The starting design, a 121-residue nanobody, sat against the strands and C-terminal helix of a dinitrogenase iron-molybdenum cofactor biosynthesis domain-containing protein from Lachnospiraceae.

Target: MSYRIAIGTIDGVEVTEHFGQGKSFQILEIDQQSDEIRLLGSIEVVHSEHCGSGHDENLIQEKIQAFLDWNVIAVIVKQIGPRSERMVTKNGIEVLVFSGKIADGLDKIKKFYKRRIF

Starting design: EVQLVESGGGLVQPGGSLRLSCAASGSGSRFLIMAWYRQAPGKGRELVAGILGDIIEYYADSVKGRFTISRDNAKNTLYLQMNSLRPEDTAVYYCAFFGFLGSIDDEEEYWGQGTLVTVSS

Structure prediction before any mutation:
């Protein structure tokens, strides 16, 4: 069994992005059995051909749609505002706040699932 | 605080079916894992089935093809449809919800009190 997490990051090493203004996300897949982590792709919102200049809510919805398209179950960001969090969670995606190295955050997620789901 | 209440347990003959329900009340928190566990007399508690992030279903090998987990988001209720029941499915069944309180460092977990399922001739 595997699951997918979005990480707000510009460098691929640390969780760097605040959700509302963050434009760069990596999509990682974790294999529950092997604990192998694979980078599946990335999201870059700044150069979207799907959205003209617009309201912040349009950019937030674009991120959410990308997470849904990748079947992401959770997004890890440095910070998120209450409105954005409600919009994301309304779509069935959990928001996790974390600062630090991505590897450390992923270790916590892996242990959380392993303690409960094999 | 979230409160979980199971229902739907009972006595059933081998080959029969039961549907367990787990109603969640309290805060509108979201959870990364919603699951059913069971504990047979004299044995440890084991995972039966789970839903991860509303989209990924997991089943123990012993129940695959016989049990179906599902969720009704509008009613905030988790279900377990149990078909082709066997005597070895006899146990107290618990629902459990696991997640985080916003920060990845703040885990939360909630358990129901359990519902007894007895599969016997």
């Amino acid at each position: 069994m595997s699951y997918r997490i979005a990480i707000g990051t510009i460098d691929g090493v640390e969780v760097t992005e605040h959700f509302g203004q963050g434009k760069s996300f990596q999509i990682l897949e974790i294999d529950q059995q092997s604990d192998e982590i694979r980078l599946l792709g990335s999201i870059e919102v700044v150069h979207s051909e799907h959205c003209g200049s617009g309201h912040d809510e349009n950019l937030i919805q674009e991120k959410i749609q990308a997470f849904l398209d990748w079947n992401v179950i959770a997004v890890i960001v440095k910070q998120i505002g209450p409105r954005s969090e409600r919009m994301v969670t309304k779509n069935g995606i959990e928001v996790l706040v974390f600062s630090g190295k991505i590897a450390d955050g992923l270790d916590k997620i892996k242990k959380f699932y392993k303690r409960r789901i094999f | 605080e979230v409160q979980l209440v199971e229902s739907g347990g009972g006595l059933v003959q081998p080959g029969g079916s039961l549907r367990l329900s787990c109603a969640a009340s309290g805060s509108g928190s979201r959870f990364l894992i919603m699951a059913w566990y069971r504990q047979a007399p004299g044995k440890g508690r084991e995972l039966v089935a789970g839903i991860l992030g509303d989209i990924i279903e997991y089943y123990a090998d012993s129940v695959k093809g016989r049990f179906t987990i599902s969720r009704d988001n509008a009613k905030n209720t988790l279900y377990l449809q149990m078909n082709s029941l066997r005597p070895e499915d006899t146990a107290v069944y618990y629902c459990a919800f696991f997640g985080f309180l916003g920060s990845i460092d703040d885990e939360e977990e909630y358990w129901g009190q359990g519902t007894l399922v007895t599969v016997s001739s």

With each chain numbered sequentially, CDR1 lay across the target's Glu94 and Phe112, and CDR2 reached its Met1, Ile73 and Ile117. CDR3 paired with the backbone of target Val97 and formed salt bridges with Lys108, Arg115 and Arg116. All structures, and all gains, losses and ties in stability, were computed rather than measured.

The first variant combined F98H, F100V and E109S in CDR3. The two phenylalanines had covered target Leu96, Ile109, Phe112 and Arg116, and the glutamate had paired with Arg116. The set was predicted to destabilize the complex severely. No reliable pose emerged, perhaps because aromatic packing and a salt bridge were removed together.

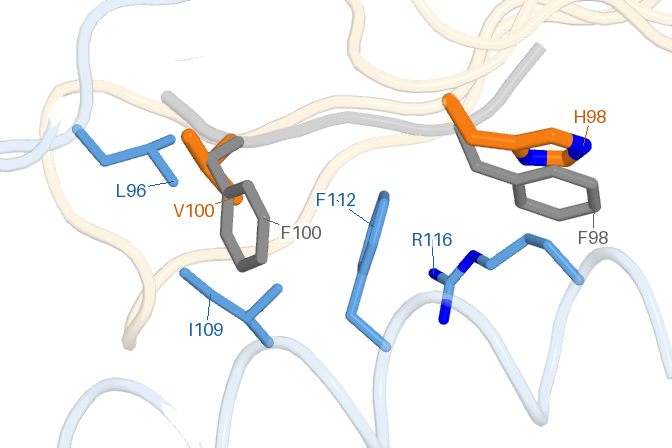
F100V and F98H near target Leu96, Ile109, Phe112 and Arg116, with old side chains gray, new ones orange and target residues blue. Each close-up shows one of several predicted models, with close polar atoms joined by dashes; the description keeps to bonds found in a majority of the models.

F100L alone replaced the ring resting on target Leu96, Ile109 and Phe112. Predicted stability fell. Leucine missed Ile109, and binder Ile104 lost its backbone hydrogen bond to target Val97, suggesting that the ring filled this space better.

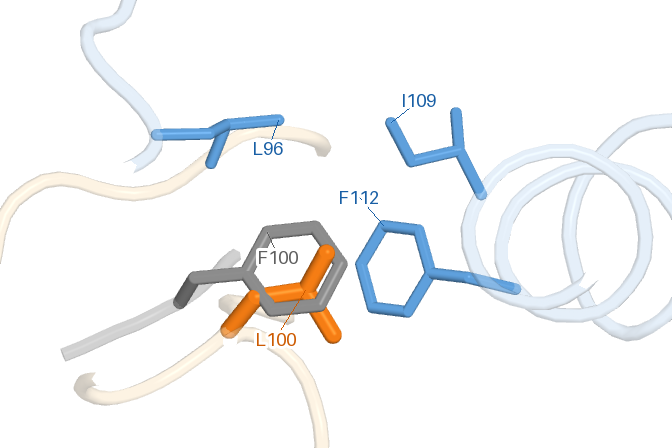
F100L beside target Leu96, Ile109 and Phe112.

S103T added a methyl group to a CDR3 serine that grazed target Val97. The modelled complex was about as stable as before, and the swap was set aside. Threonine remained peripheral, while binder Ile104 lost its backbone bond to that valine.

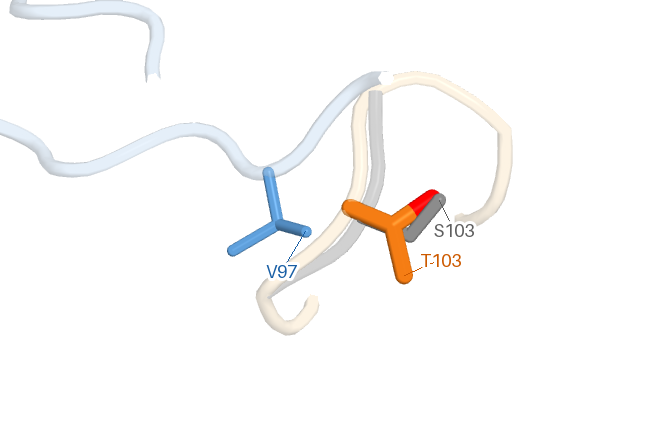
S103T next to target Val97.

In CDR1, I33D changed an isoleucine nestled against target Phe112, Tyr113, Arg116 and Ile117. It was predicted to destabilize the complex. Aspartate gave up that packing and lay near target Glu94, where like charges probably repelled.

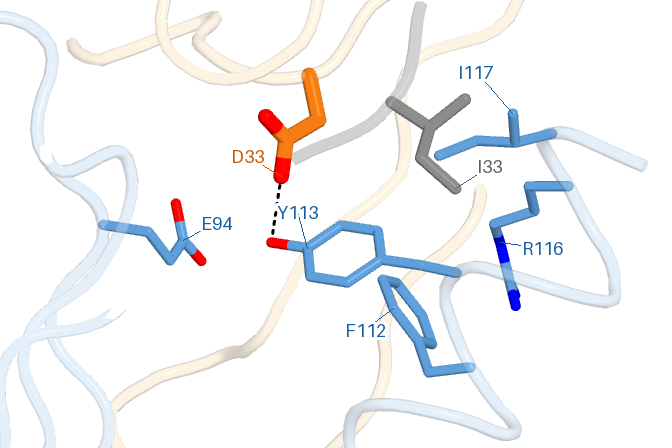
I33D among target Glu94, Phe112, Tyr113, Arg116 and Ile117.

I33L altered the same position, along with I55R and Y58F in CDR2, where the old residues had touched target Asn71 and Ile73, and Ile117, respectively. The trio was predicted to stabilize the complex and became the working design. Binder Leu33 touched target Arg116, the phenylalanine added target Met1, and the arginine hydrogen-bonded to the backbone of target Val72 and Gly92. Arginine suits exposed carbonyls, though its contribution was not isolated.

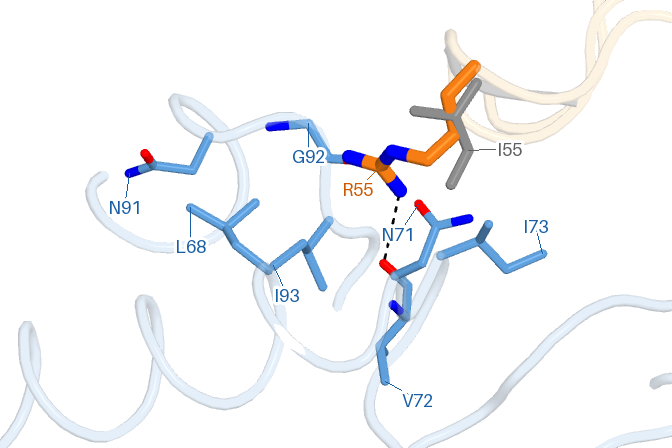
I55R with target Asn71, Val72, Ile73, Gly92 and their neighbours.

F98W enlarged a ring lying against target Phe112 and Arg116. A large destabilization was predicted. Tryptophan kept both partners, but binder Arg30 lost target Gly92 and binder Leu47 lost target Ile117, so the bulk may have shifted the nanobody.

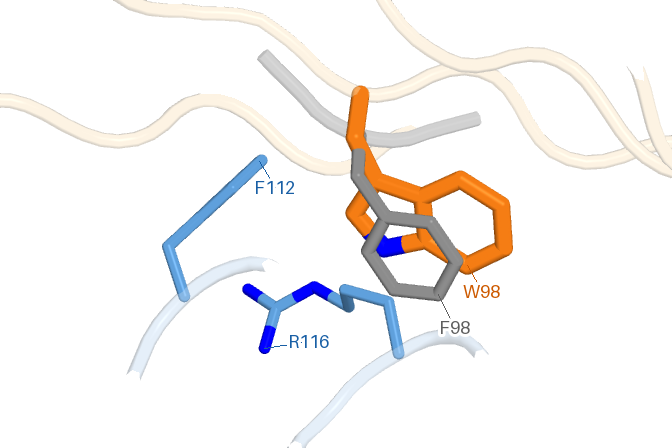
F98W against target Phe112 and Arg116.

F58L, S103W and I104T came together. The phenylalanine had touched target Met1 and Ile117, the serine had skimmed Val97, and the isoleucine had sat among Leu96, Phe98, Gly105, Lys108 and Ile109. Predicted stability hardly moved, and the working design stayed. Leucine added target Phe118, tryptophan made little contact, and threonine lost close packing and the backbone bond to target Val97. Gains and losses may have cancelled.

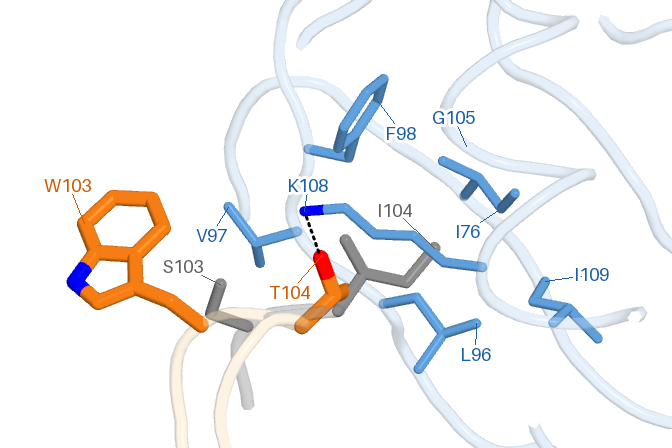
I104T and S103W near target Leu96, Val97, Phe98 and Lys108.

Next came R30L, L33R and E107R. Binder Arg30 had contacted target Thr89, Gly92 and Glu94, the leucine had touched target Arg116, and the glutamate had lain on Phe112 while pairing with Arg115 and Arg116. Together they were predicted to destabilize the complex greatly. The pose became uncertain, plausibly because two new arginines faced an already positive helix.

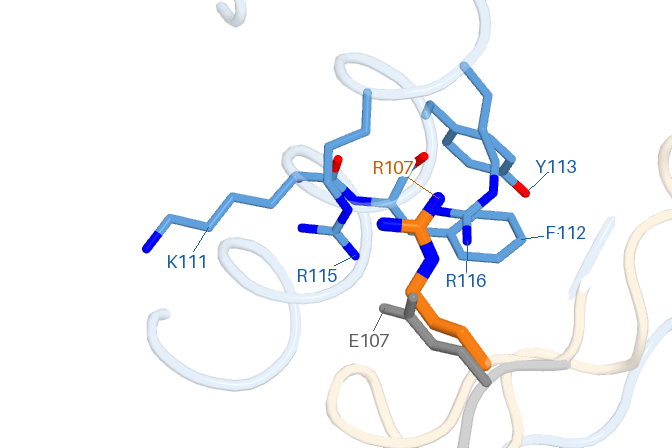
E107R, laid onto the earlier design's pose, near target Phe112, Arg115 and Arg116.

I56W replaced a CDR2 residue that leaned on target Met1 and Tyr3. The computed effect was destabilizing. Tryptophan kept only Met1, and binder Arg55 lost its bonds to the target backbone, as though the large ring had displaced the loop.

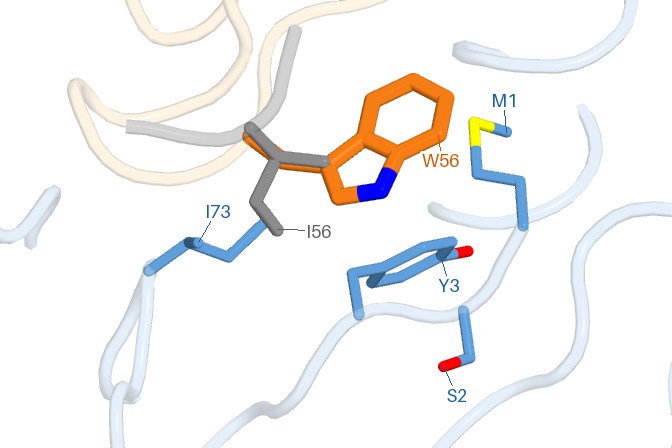
I56W beside target Met1, Ser2, Tyr3 and Ile73.

S103A removed the hydroxyl from the serine bordering target Val97. This was predicted to destabilize the complex. Alanine brushed the same residue, so the contacts offered no explanation.

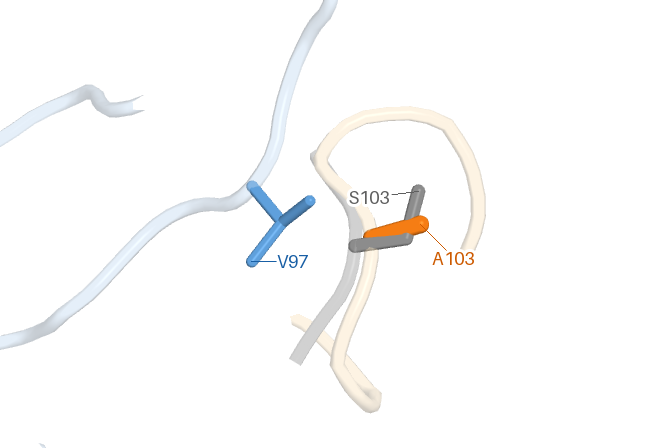
S103A next to target Val97.

Another variant joined L52G, R55Q and S103W. The leucine had touched target Met1, Tyr3, Ile73 and Tyr113, the arginine had bonded to Val72 and Gly92, and the serine had grazed Val97. Predicted stability dropped steeply. No dependable pose was found; stripping CDR2 of both packing and hydrogen bonds was a possible cause.

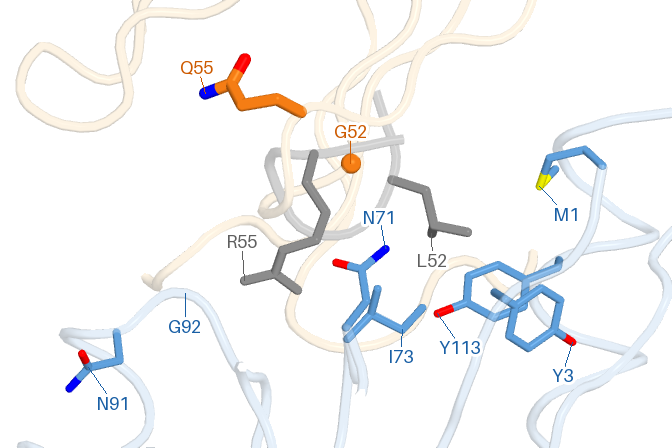
R55Q and L52G, laid onto the earlier design's pose, near target Met1, Tyr3, Ile73, Gly92 and Tyr113.

E107Y exchanged the glutamate that lay on target Phe112 and paired with Arg115 and Arg116. The prediction was a less stable complex. Tyrosine touched Phe112 and Arg116 without the salt bridges, suggesting that charge mattered here, although binder Arg30 also lost contacts.

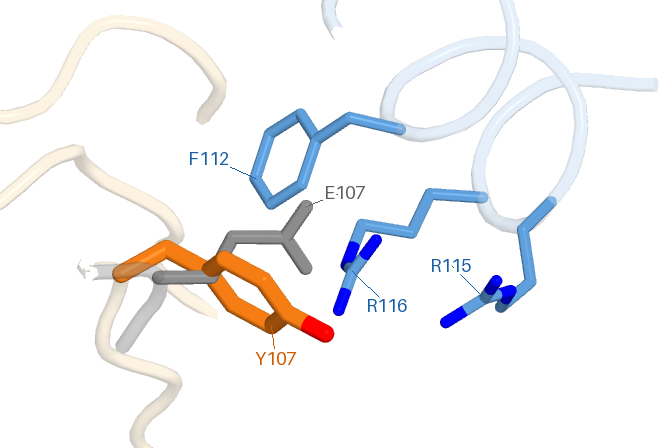
E107Y facing target Phe112, Arg115 and Arg116.

S103T was then made in the current working design, whose serine still only skimmed target Val97. Here it was predicted to stabilize the complex and was carried forward. Threonine made the same faint contact, and binder Arg30 lost a salt bridge to target Glu94; neither explained the gain.

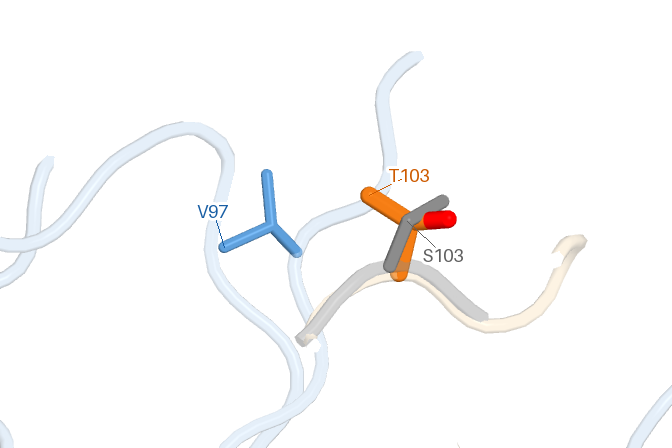
S103T alongside target Val97.

F58N put a small amide in place of the ring on target Met1 and Ile117. It was predicted to destabilize the complex sharply. Asparagine touched target Met1 and Phe118 and bonded to the Ile117 backbone, while binder Leu32 lost contacts with target Leu96, Phe112 and Tyr113. The hydrogen bond apparently could not replace hydrophobic cover.

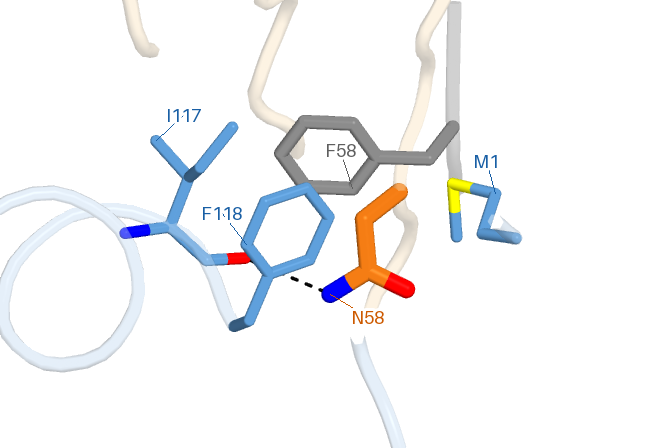
F58N with target Met1, Ile117 and Phe118.

F58Y restored the starting residue at that same contact with target Met1 and Ile117. Modelled stability declined. Tyrosine traded Met1 for target Phe118, and binder Arg55 lost its bond to target Gly92. The patch seemed to prefer a wholly nonpolar side chain.

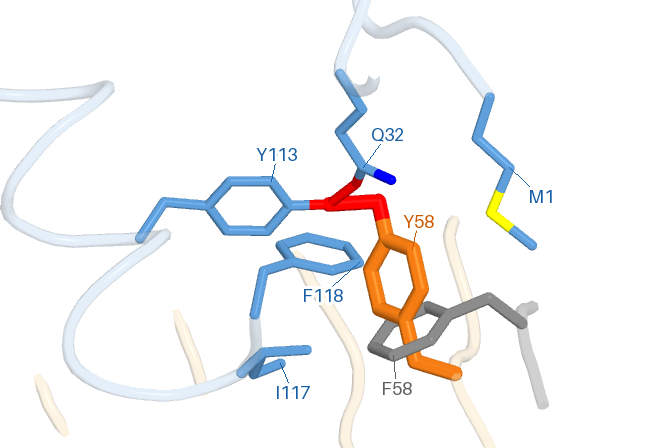
F58Y near target Met1, Tyr113, Ile117 and Phe118.

R30S, I56R and E109D were tried together. The arginine had contacted target Thr89 and Gly92, the isoleucine Met1 and Tyr3, and the glutamate Arg116. The predicted effect was neutral, and none was kept. Serine hydrogen-bonded to target Glu94 and aspartate preserved the salt bridge, perhaps offsetting lost packing at binder Arg56, which merely brushed target Ser2.

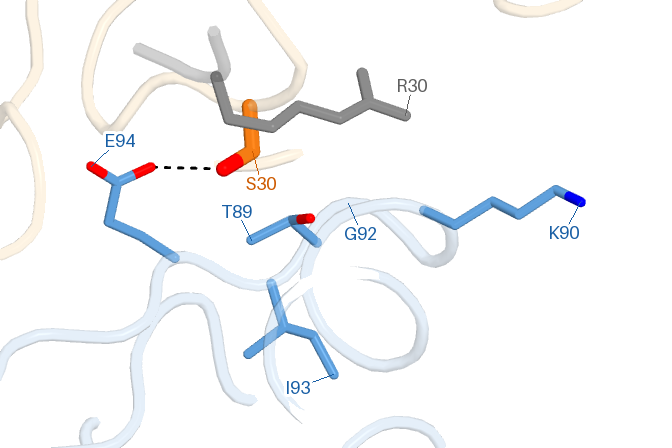
R30S beside target Thr89, Gly92 and Glu94.

L52I moved the branch point of a side chain resting on target Met1, Tyr3, Tyr113 and Ile117. The swap was predicted to stabilize the complex and joined the working design. Isoleucine kept the same partners, so the contacts left the gain unexplained, though a snugger fit was possible.

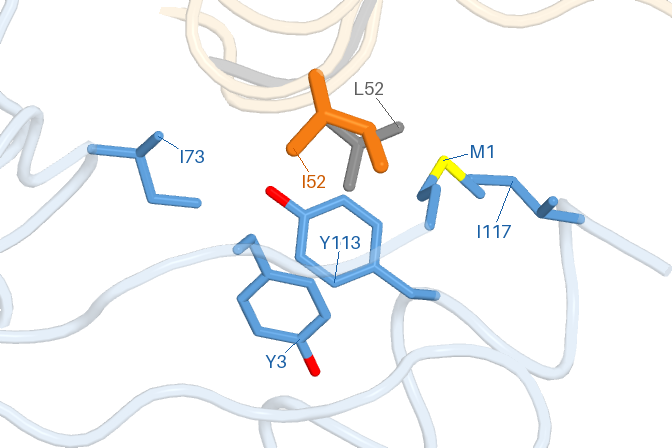
L52I among target Met1, Tyr3, Ile73, Tyr113 and Ile117.

That variant was the best overall. It carried I33L, L52I, I55R, Y58F and S103T, and was predicted to form a far more stable complex than the starting design, with a confidently modelled interface.

Final design: EVQLVESGGGLVQPGGSLRLSCAASGSGSRFLLMAWYRQAPGKGRELVAGIIGDRIEFYADSVKGRFTISRDNAKNTLYLQMNSLRPEDTAVYYCAFFGFLGTIDDEEEYWGQGTLVTVSS

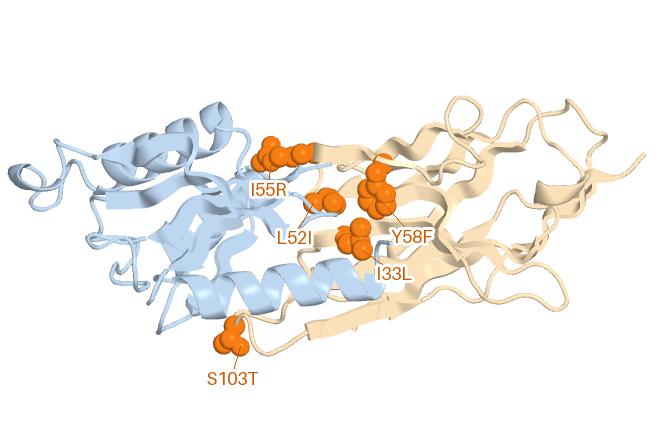
The final complex, with the target pale blue, the binder pale orange and side chains that differ from the start as orange spheres.

The predictions favored a binder that covered two hydrophobic patches. Its Phe98 and Phe100 suited the surface around target Phe112, while its Ile52, Ile56 and Phe58 suited the patch formed by target Met1, Tyr3 and Ile117. Around these, the preferred binder had acids at 107 and 109 facing the target's arginines, backbone pairing between CDR3 and target Val97, and, as part of a joint gain, Leu33 and Arg55. Binder Thr103 helped in only one background.

Among single swaps in the binder, the predictions argued against tryptophan at 56 or 98, a smaller residue at 100, polar groups at 58, an acid at 33, alanine at 103 and tyrosine in place of the acid at 107.